# Mutating a minibinder against a NIPSNAP domain-containing protein

A surface that mixes aromatic side chains with exposed backbone poses a double problem: a binder has to cover the nonpolar rings while leaving no buried polar group without a partner. The site considered here, on a NIPSNAP domain-containing protein from Gammaproteobacteria, was such a surface.

Target sequence: MPEAELGEKYMKKTLAALLILSASAAQAGHLDVISFTLNEKCTLGQYLEVVEDFNEWGSTYGYQTEIAVPSFSDNLETIYWLGRSANAEAFGKAHDAWEAAQTDANSVPARLMQRFGECGGGNDTRRAYRTFP

Starting binder, 73 residues: MATLKEVLKAASAGPFGFSYFLSNPEALEELKAALREELGVTDEKKLAELVEKVISFMGTVKEAEEALKKAAQ

Co-folded model of the target and the binder:
């Protein structure tokens, strides 16, 4: 019984970890795509530092981003923000949390917005998509 | 003096539109100045209405600028 019981505990922990990872990968999603360019004062590396800190905040609201930099394109200057959330409701909650936090200049979103403002040239386009695995 | 387009560009750099004006008083004053100077908006109630419209806007800088020009007429 002890070895079987121990194996059962190990199996349950392993299964729980696998189920969490599998569930994260299996669902349809929402993709929020922003195109923009960086201003002369900001390198891609500096921008990616801000994005990393944004993703720490965004993970608590179910919204995370990747930055796509063109490697084969007729426009190599435009960069894309690929924001992902589970669905439109999750996107809306993240948006509302960000907006509400802006009224407090010491909030994480308000400080992040200052840093974004130092780097960015503003959004050129914005589109949202439903995604399917 | 920053132009309306320049003020809007700086404010739209984050992931969620123009809510920057809620947390940055200097940027908000630049927006108000640009609305007064470029669009001739002198009524303070109208100015506040245009600012609120921008803050809630989820479109592009170009679309925001065009909407503000229309609303100011």
């Amino acid at each position: 019984m002890p070895e079987a019981e121990l194996g059962e505990k190990y199996m349950k922990k392993t299964l729980a970890a696998l189920l969490i990872l599998s569930a994260s990968a299996a669902q349809a999603g929402h993709l929020d795509v922003i195109s923009f360019t960086l201003n002369e004062k900001c390198t891609l590396g500096q921008y990616l530092e801000v994005v990393e800190d944004f993703n720490e905040w965004g993970s608590t609201y179910g919204y995370q981003t990747e930055i796509a930099v063109p490697s084969f394109s007729d426009n190599l200057e435009t960069i894309y923000w690929l924001g992902r959330s589970a669905n439109a409701e999750a996107f809306g909650k993240a948006h509302d949390a960000w907006e509400a936090a802006q009224t407090d200049a010491n909030s994480v979103p308000a400080r992040l917005m200052q840093r974004f403002g130092e780097c960015g040239g503003g959004n050129d386009t914005r589109r949202a998509y439903r995604t399917f695995p | 003096m920053a132009t309306l387009k320049e003020v809007l560009k700086a404010a739209s750099a984050g992931p969620f539109g123009f809510s920057y004006f809620l947390s940055n008083p200097e940027a908000l004053e630049e927006l108000k100045a640009a609305l007064r100077e470029e669009l001739g908006v002198t009524d303070e109630k109208k100015l506040a209405e245009l600012v609120e419209k921008v803050i809630s806007f989820m479109g592009t800088v170009k679309e925001a600028e065009e909407a503000l020009k229309k609303a100011a007429q």

All structures and outcomes were model predictions, and experiments might show different effects on binding. Each variant was made by mutating the best binder so far, called the parent, and was compared with it.

1. S23F+N24Y ranked worse. It replaced two small polar residues, in helix 2 and the following loop, with aromatics. Neither parent nor variant could be placed reliably on the target, so contacts could not explain the result.

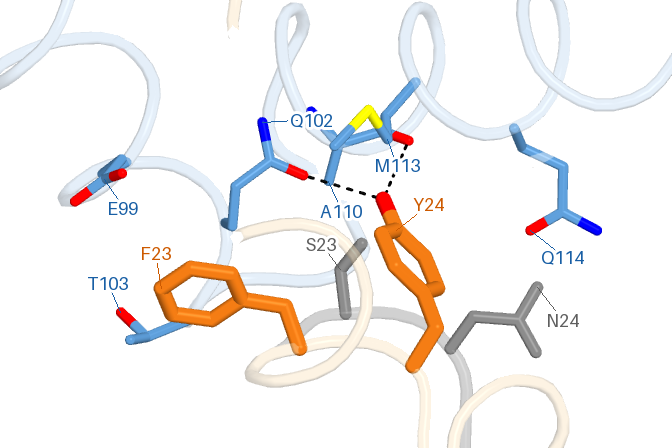
S23F+N24Y, with old side chains in gray, new ones in orange and target residues, including Glu99, Gln102 and Met113, in blue. Only one of the repeated predictions is pictured each time, with dashes for its possible hydrogen bonds; a bond that most other predictions lack is treated as absent in the text.

2. F16M+S19A gave a predicted loss. A loop aromatic became a flexible thioether and helix 2 lost a hydroxyl, but the binding geometry stayed uncertain.

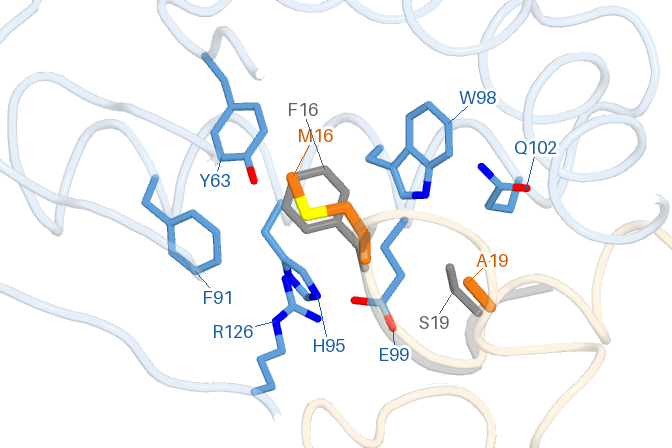
F16M+S19A with target Phe91, His95, Trp98 and Gln102.

3. G14A+I55V left the ranking about the same. Adding a methyl group in the loop and shortening a side chain in helix 4 produced no dependable binding mode.

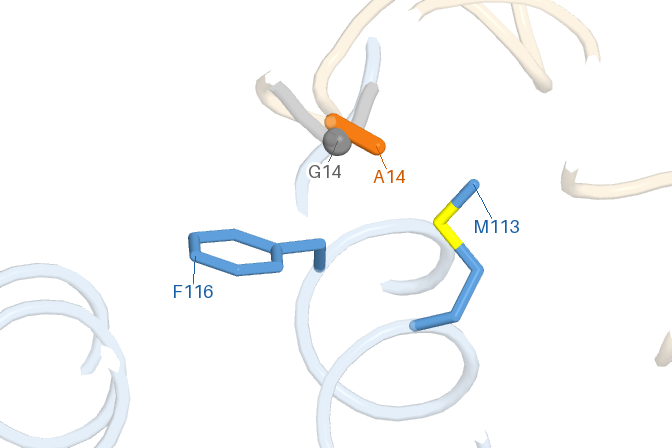
G14A with target Met113 and Phe116.

4. K9R+A27L ranked better and became the parent. The binder now had a defined position, with Arg9 in helix 1 forming a salt bridge to target Asp124 and a hydrogen bond to the backbone of target Gly121. Leu27, in helix 3, made no consistent target contact. Arginine's branched, charged tip may have helped anchor the binder, but neither mutation was tested alone.

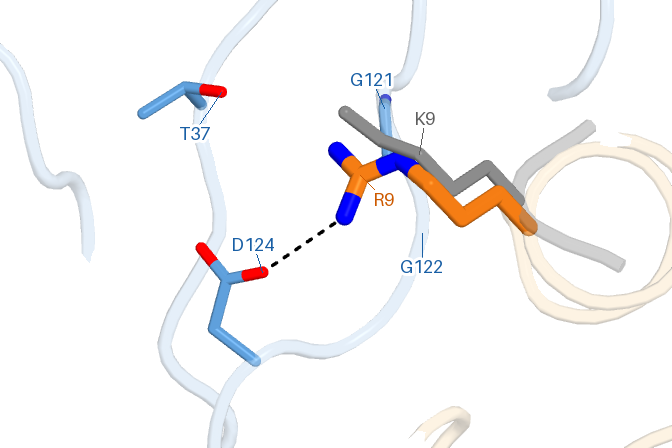
K9R with target Gly121, Gly122 and Asp124.

5. G59D caused a large predicted loss. The backbone of this loop glycine had hydrogen-bonded to target Asn123, and with aspartate the binder could no longer be placed reliably. The loop may have needed glycine's conformational freedom.

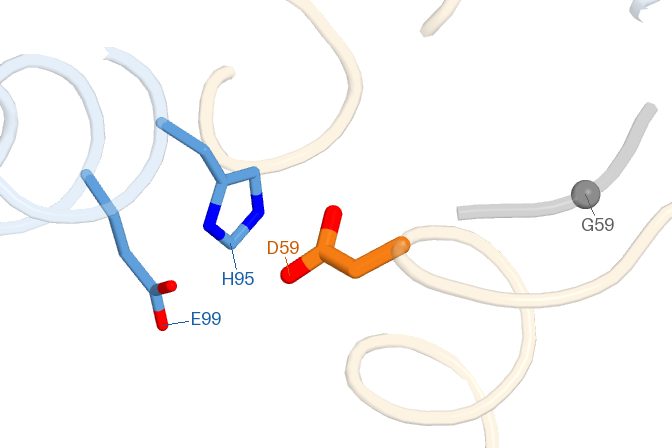
G59D laid onto the parent's pose, with target His95 and Glu99.

6. A13S+F57S raised predicted affinity and was kept. Loop residue Ser13 lay against target Phe116 and Gly120, as alanine had, while position 57 had no persistent target contact in either form. Bonding to target Asn123 rearranged: the backbones of binder Ser12 and Gly14 made new hydrogen bonds, replacing earlier ones from Ser12 and Gly59. Either mutation could have improved the loop's seating.

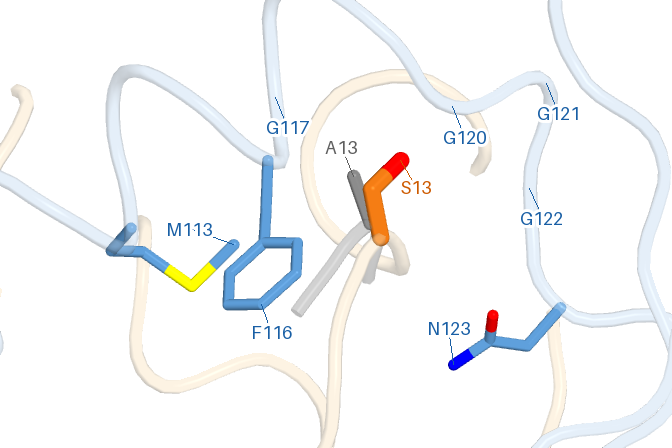
A13S with target Phe116, Gly120 and Asn123.

7. A11M+T60A was predicted to be harmful. Ala11 in helix 1 had grazed target Met113, and methionine found no lasting contact. Loop residue Thr60 had lain along target Asn123 through Arg126, whereas alanine fell short of Arg126. Binder Ser12 also lost its backbone pairing with target Asn123. New salt bridges elsewhere apparently did not compensate.

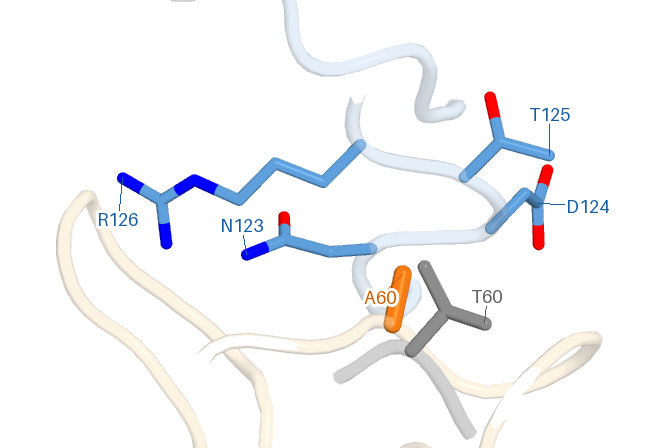
T60A with target Asn123 through Arg126.

8. R9K+M58A brought a predicted gain and was carried forward. Lys9 gave up arginine's hydrogen bond and only brushed target Gly120 through Gly122, so arginine was not essential. Loop position 58 traded packing against target Phe91 and His95 for a backbone hydrogen bond to target Arg126. Binder Ser12 and Ser13 gained bonds to the backbones of target Asn123 and Phe116, respectively. Removing methionine's bulk may have let both loops settle, though its effect was not isolated.

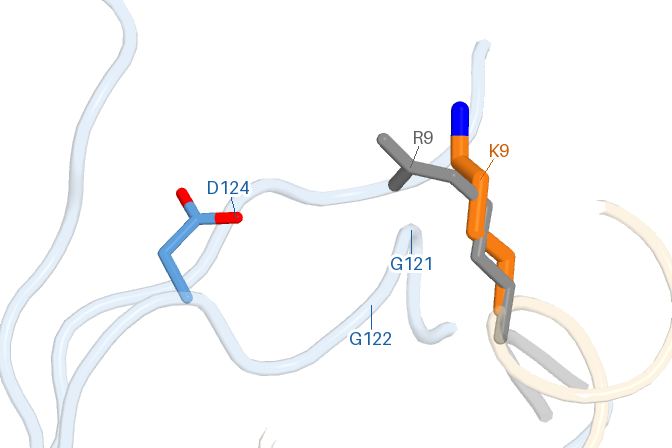
R9K with target Gly121, Gly122 and Asp124.

9. S13A+L22K ranked far worse. Ala13 still touched target Phe116 but had no hydroxyl to bond with its backbone. In helix 2, Lys22 replaced leucine's packing against target Glu99 with a salt bridge, and elsewhere binder Ala58 lost its bond to target Arg126. Exposed salt bridges compete with water, which may explain why this one did not offset the losses.

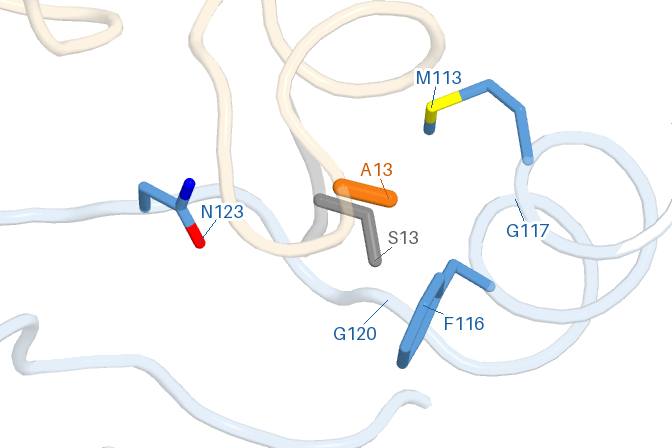
S13A with target Met113, Phe116 and Gly120.

10. G59D, tried on the newer parent, lowered predicted affinity. Glycine had only skimmed target Asn123, while aspartate formed a salt bridge with target Arg126. However, binder Ser13 shifted from target Phe116 to Gly120, and binder Ser19 lost its hydrogen bond to target Trp98. As before, aspartate seemed to disturb the wider fit.

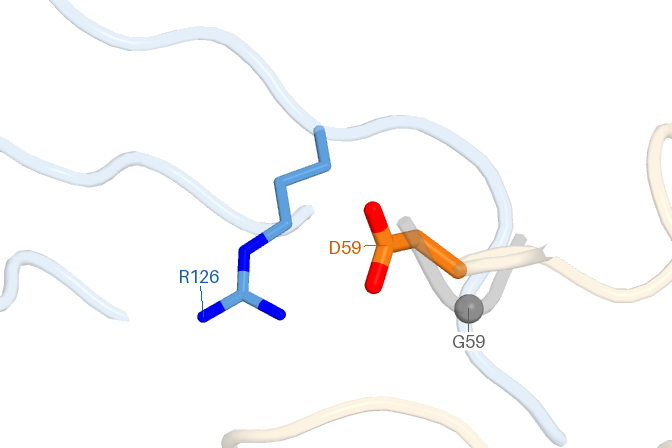
G59D with target Arg126.

11. S13Y+S23G was predicted to be very harmful. The serines had hydrogen-bonded to target Phe116 and Gln102, respectively, and the variant had no reliable binding mode. Tyrosine may have been too bulky for its place, or glycine may have loosened helix 2.

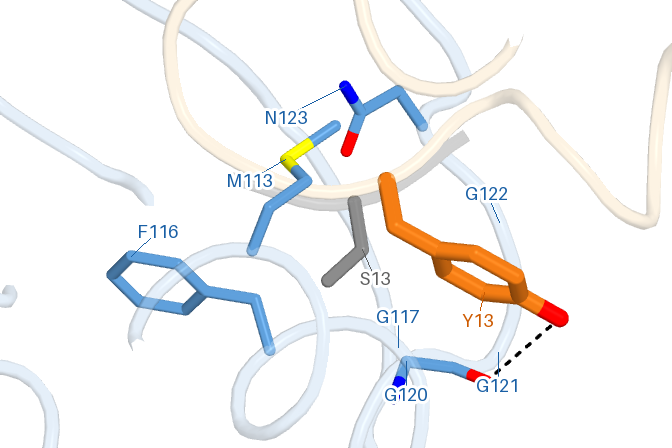
S13Y with target Phe116, Gly117 and Gly120.

12. F16L+A58R gave a large predicted loss. Phe16 had nestled among target Phe54, Phe91, Ala94, His95 and Trp98, and the Ala58 backbone had bonded to target Arg126. The variant's placement was uncertain. Leucine plausibly underfilled the aromatic pocket, while arginine could have repelled target Arg126.

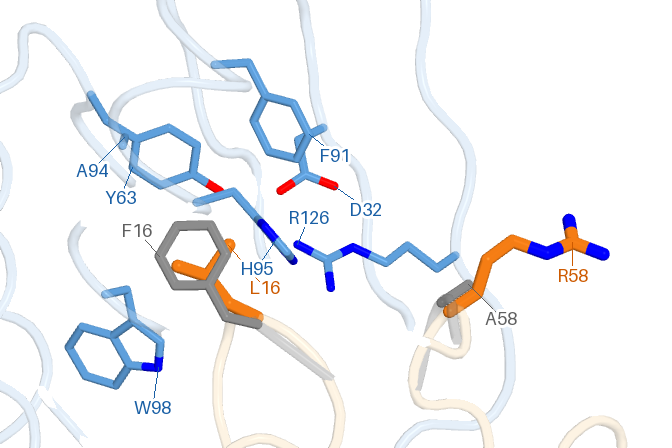
F16L+A58R with target Phe91, His95, Trp98 and Arg126.

13. With S12Y+F16H, predicted affinity was much lower, and no clear binding geometry remained. Tyrosine may have disrupted the close hydrogen bonding between Ser12 and the backbone of target Asn123. Histidine, though aromatic, is smaller and more polar than phenylalanine and may have suited the pocket poorly.

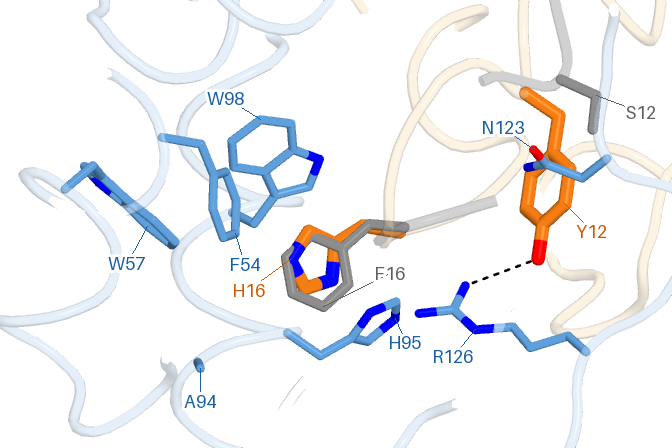
S12Y+F16H with target Phe54, Trp98 and Asn123.

14. V61A ranked far worse. Val61, in helix 5, had rested on target Gly122 and paired backbone to backbone with target Asn123, which alanine only just reached. Binder Ser13 and Ala58 also lost their bonds to target Phe116 and Arg126. Since alanine has the same backbone groups, valine's branched side chain probably helped hold them in position.

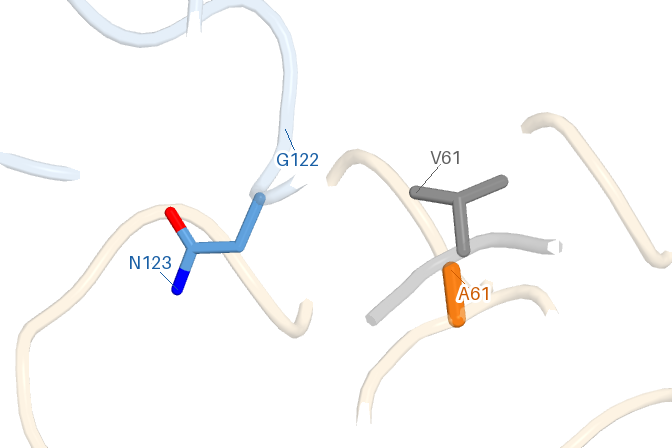
V61A with target Gly122 and Asn123.

15. F16W was predicted to be helpful, and this variant became the parent. Tryptophan kept the contacts with target Phe91, Ala94, His95 and Trp98, and reached target Tyr63 in place of Phe54. As the only mutation it could be credited with the gain, probably because its larger ring system filled the pocket more fully.

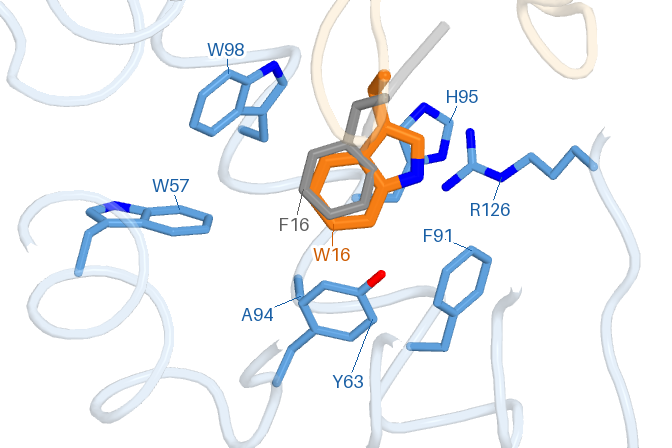
F16W with target Tyr63, Phe91, His95 and Trp98.

16. W16F+E26K sharply lowered predicted affinity. Phenylalanine touched all of tryptophan's partners plus target Phe54, a reminder that more neighbours need not mean a better fit. Position 26 in helix 3 had no regular target contact with either charge. Binder Ser19 and Leu22 lost packing against target Gln102 and Glu99, respectively, suggesting that helix 2 had shifted.

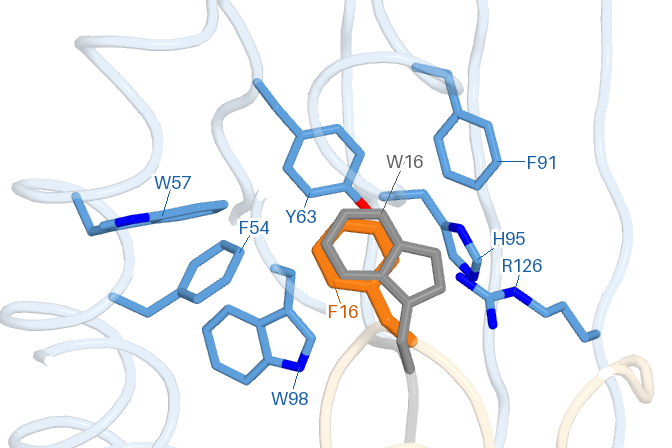
W16F with target Phe54, Tyr63, Phe91 and Trp98.

17. W16F+Y20V produced a large predicted loss. Phenylalanine again occupied the pocket with a smaller ring. Tyr20 in helix 2 had spanned target Met113, Gln114 and Gly117, whereas valine reached only Met113, and binder Ser13 let go of target Phe116. Both reductions in size likely contributed.

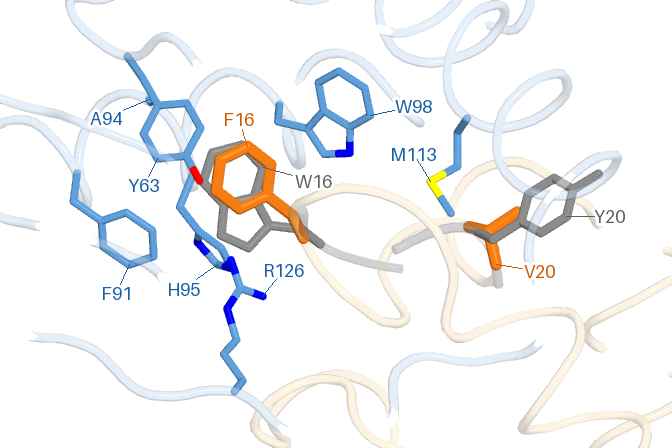
W16F+Y20V with target Tyr63, Trp98 and Met113.

18. K5E+W16F ranked worse. Position 5 in helix 1 made no sustained target contact before or after. Phenylalanine exchanged target Tyr63 for Phe54, and binder Ser19 lost its packing against target Gln102. Giving up tryptophan may have been enough to explain the result, leaving the effect of the charge reversal unresolved.

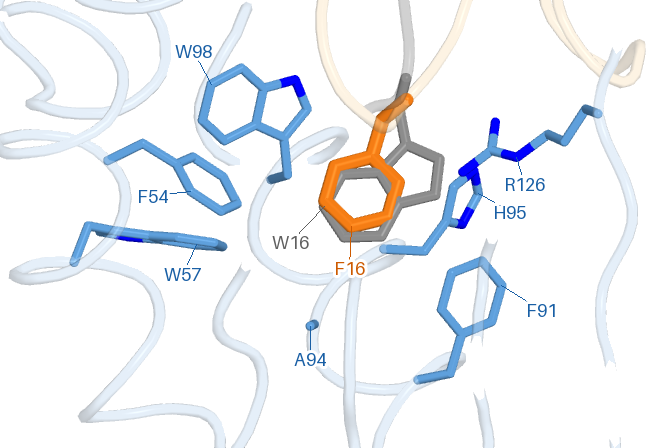
W16F with target Phe54, Phe91, His95 and Trp98.

The best design overall was variant 15, which carried A13S+F16W+A27L+F57S+M58A, with position 9 back at lysine. It ranked far better than the start and had a confidently predicted interface.

Final binder sequence: MATLKEVLKAASSGPWGFSYFLSNPELLEELKAALREELGVTDEKKLAELVEKVISSAGTVKEAEEALKKAAQ

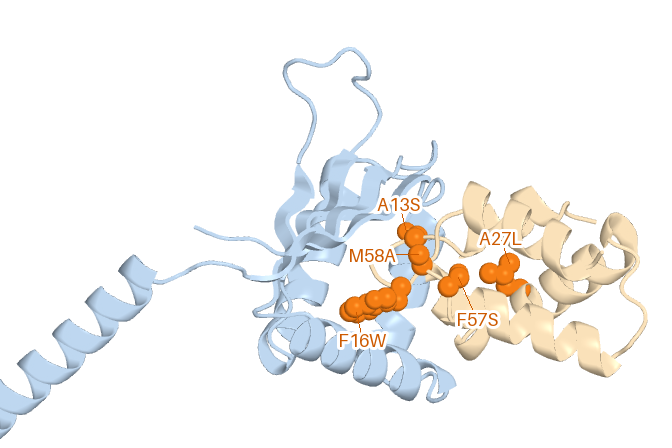
The final complex, with the target in pale blue, the binder in pale orange and side chains that differ from the start as orange spheres.

The predictions favored a large aromatic at binder position 16, with tryptophan the best tried, in the pocket lined by target Tyr63, Phe91, Ala94, His95 and Trp98. Beside it, binder Pro15 lay against target Phe54, Trp81 and Phe116. They also favored small hydrogen-bonding residues at 12 and 13, where serines met the backbones of target Asn123 and Phe116. Along target Gly122 through Arg126, the preferred binder segment had a small Ala58, a flexible Gly59 and branched Thr60 and Val61. Helix 2 completed the interface with a broad Tyr20 over target Met113, a nonpolar Leu22 against target Glu99, and serines at 19 and 23 bonding to target Trp98 and Gln102.

Single mutations supported Trp16, Gly59 and Val61, while the other preferences rested on paired mutations or modelled contacts. The predictions disfavored smaller side chains at 16, 20, 60 or 61, bulky ones at 12 or 13, and new charges at 22, 58 or 59, even where these formed a salt bridge.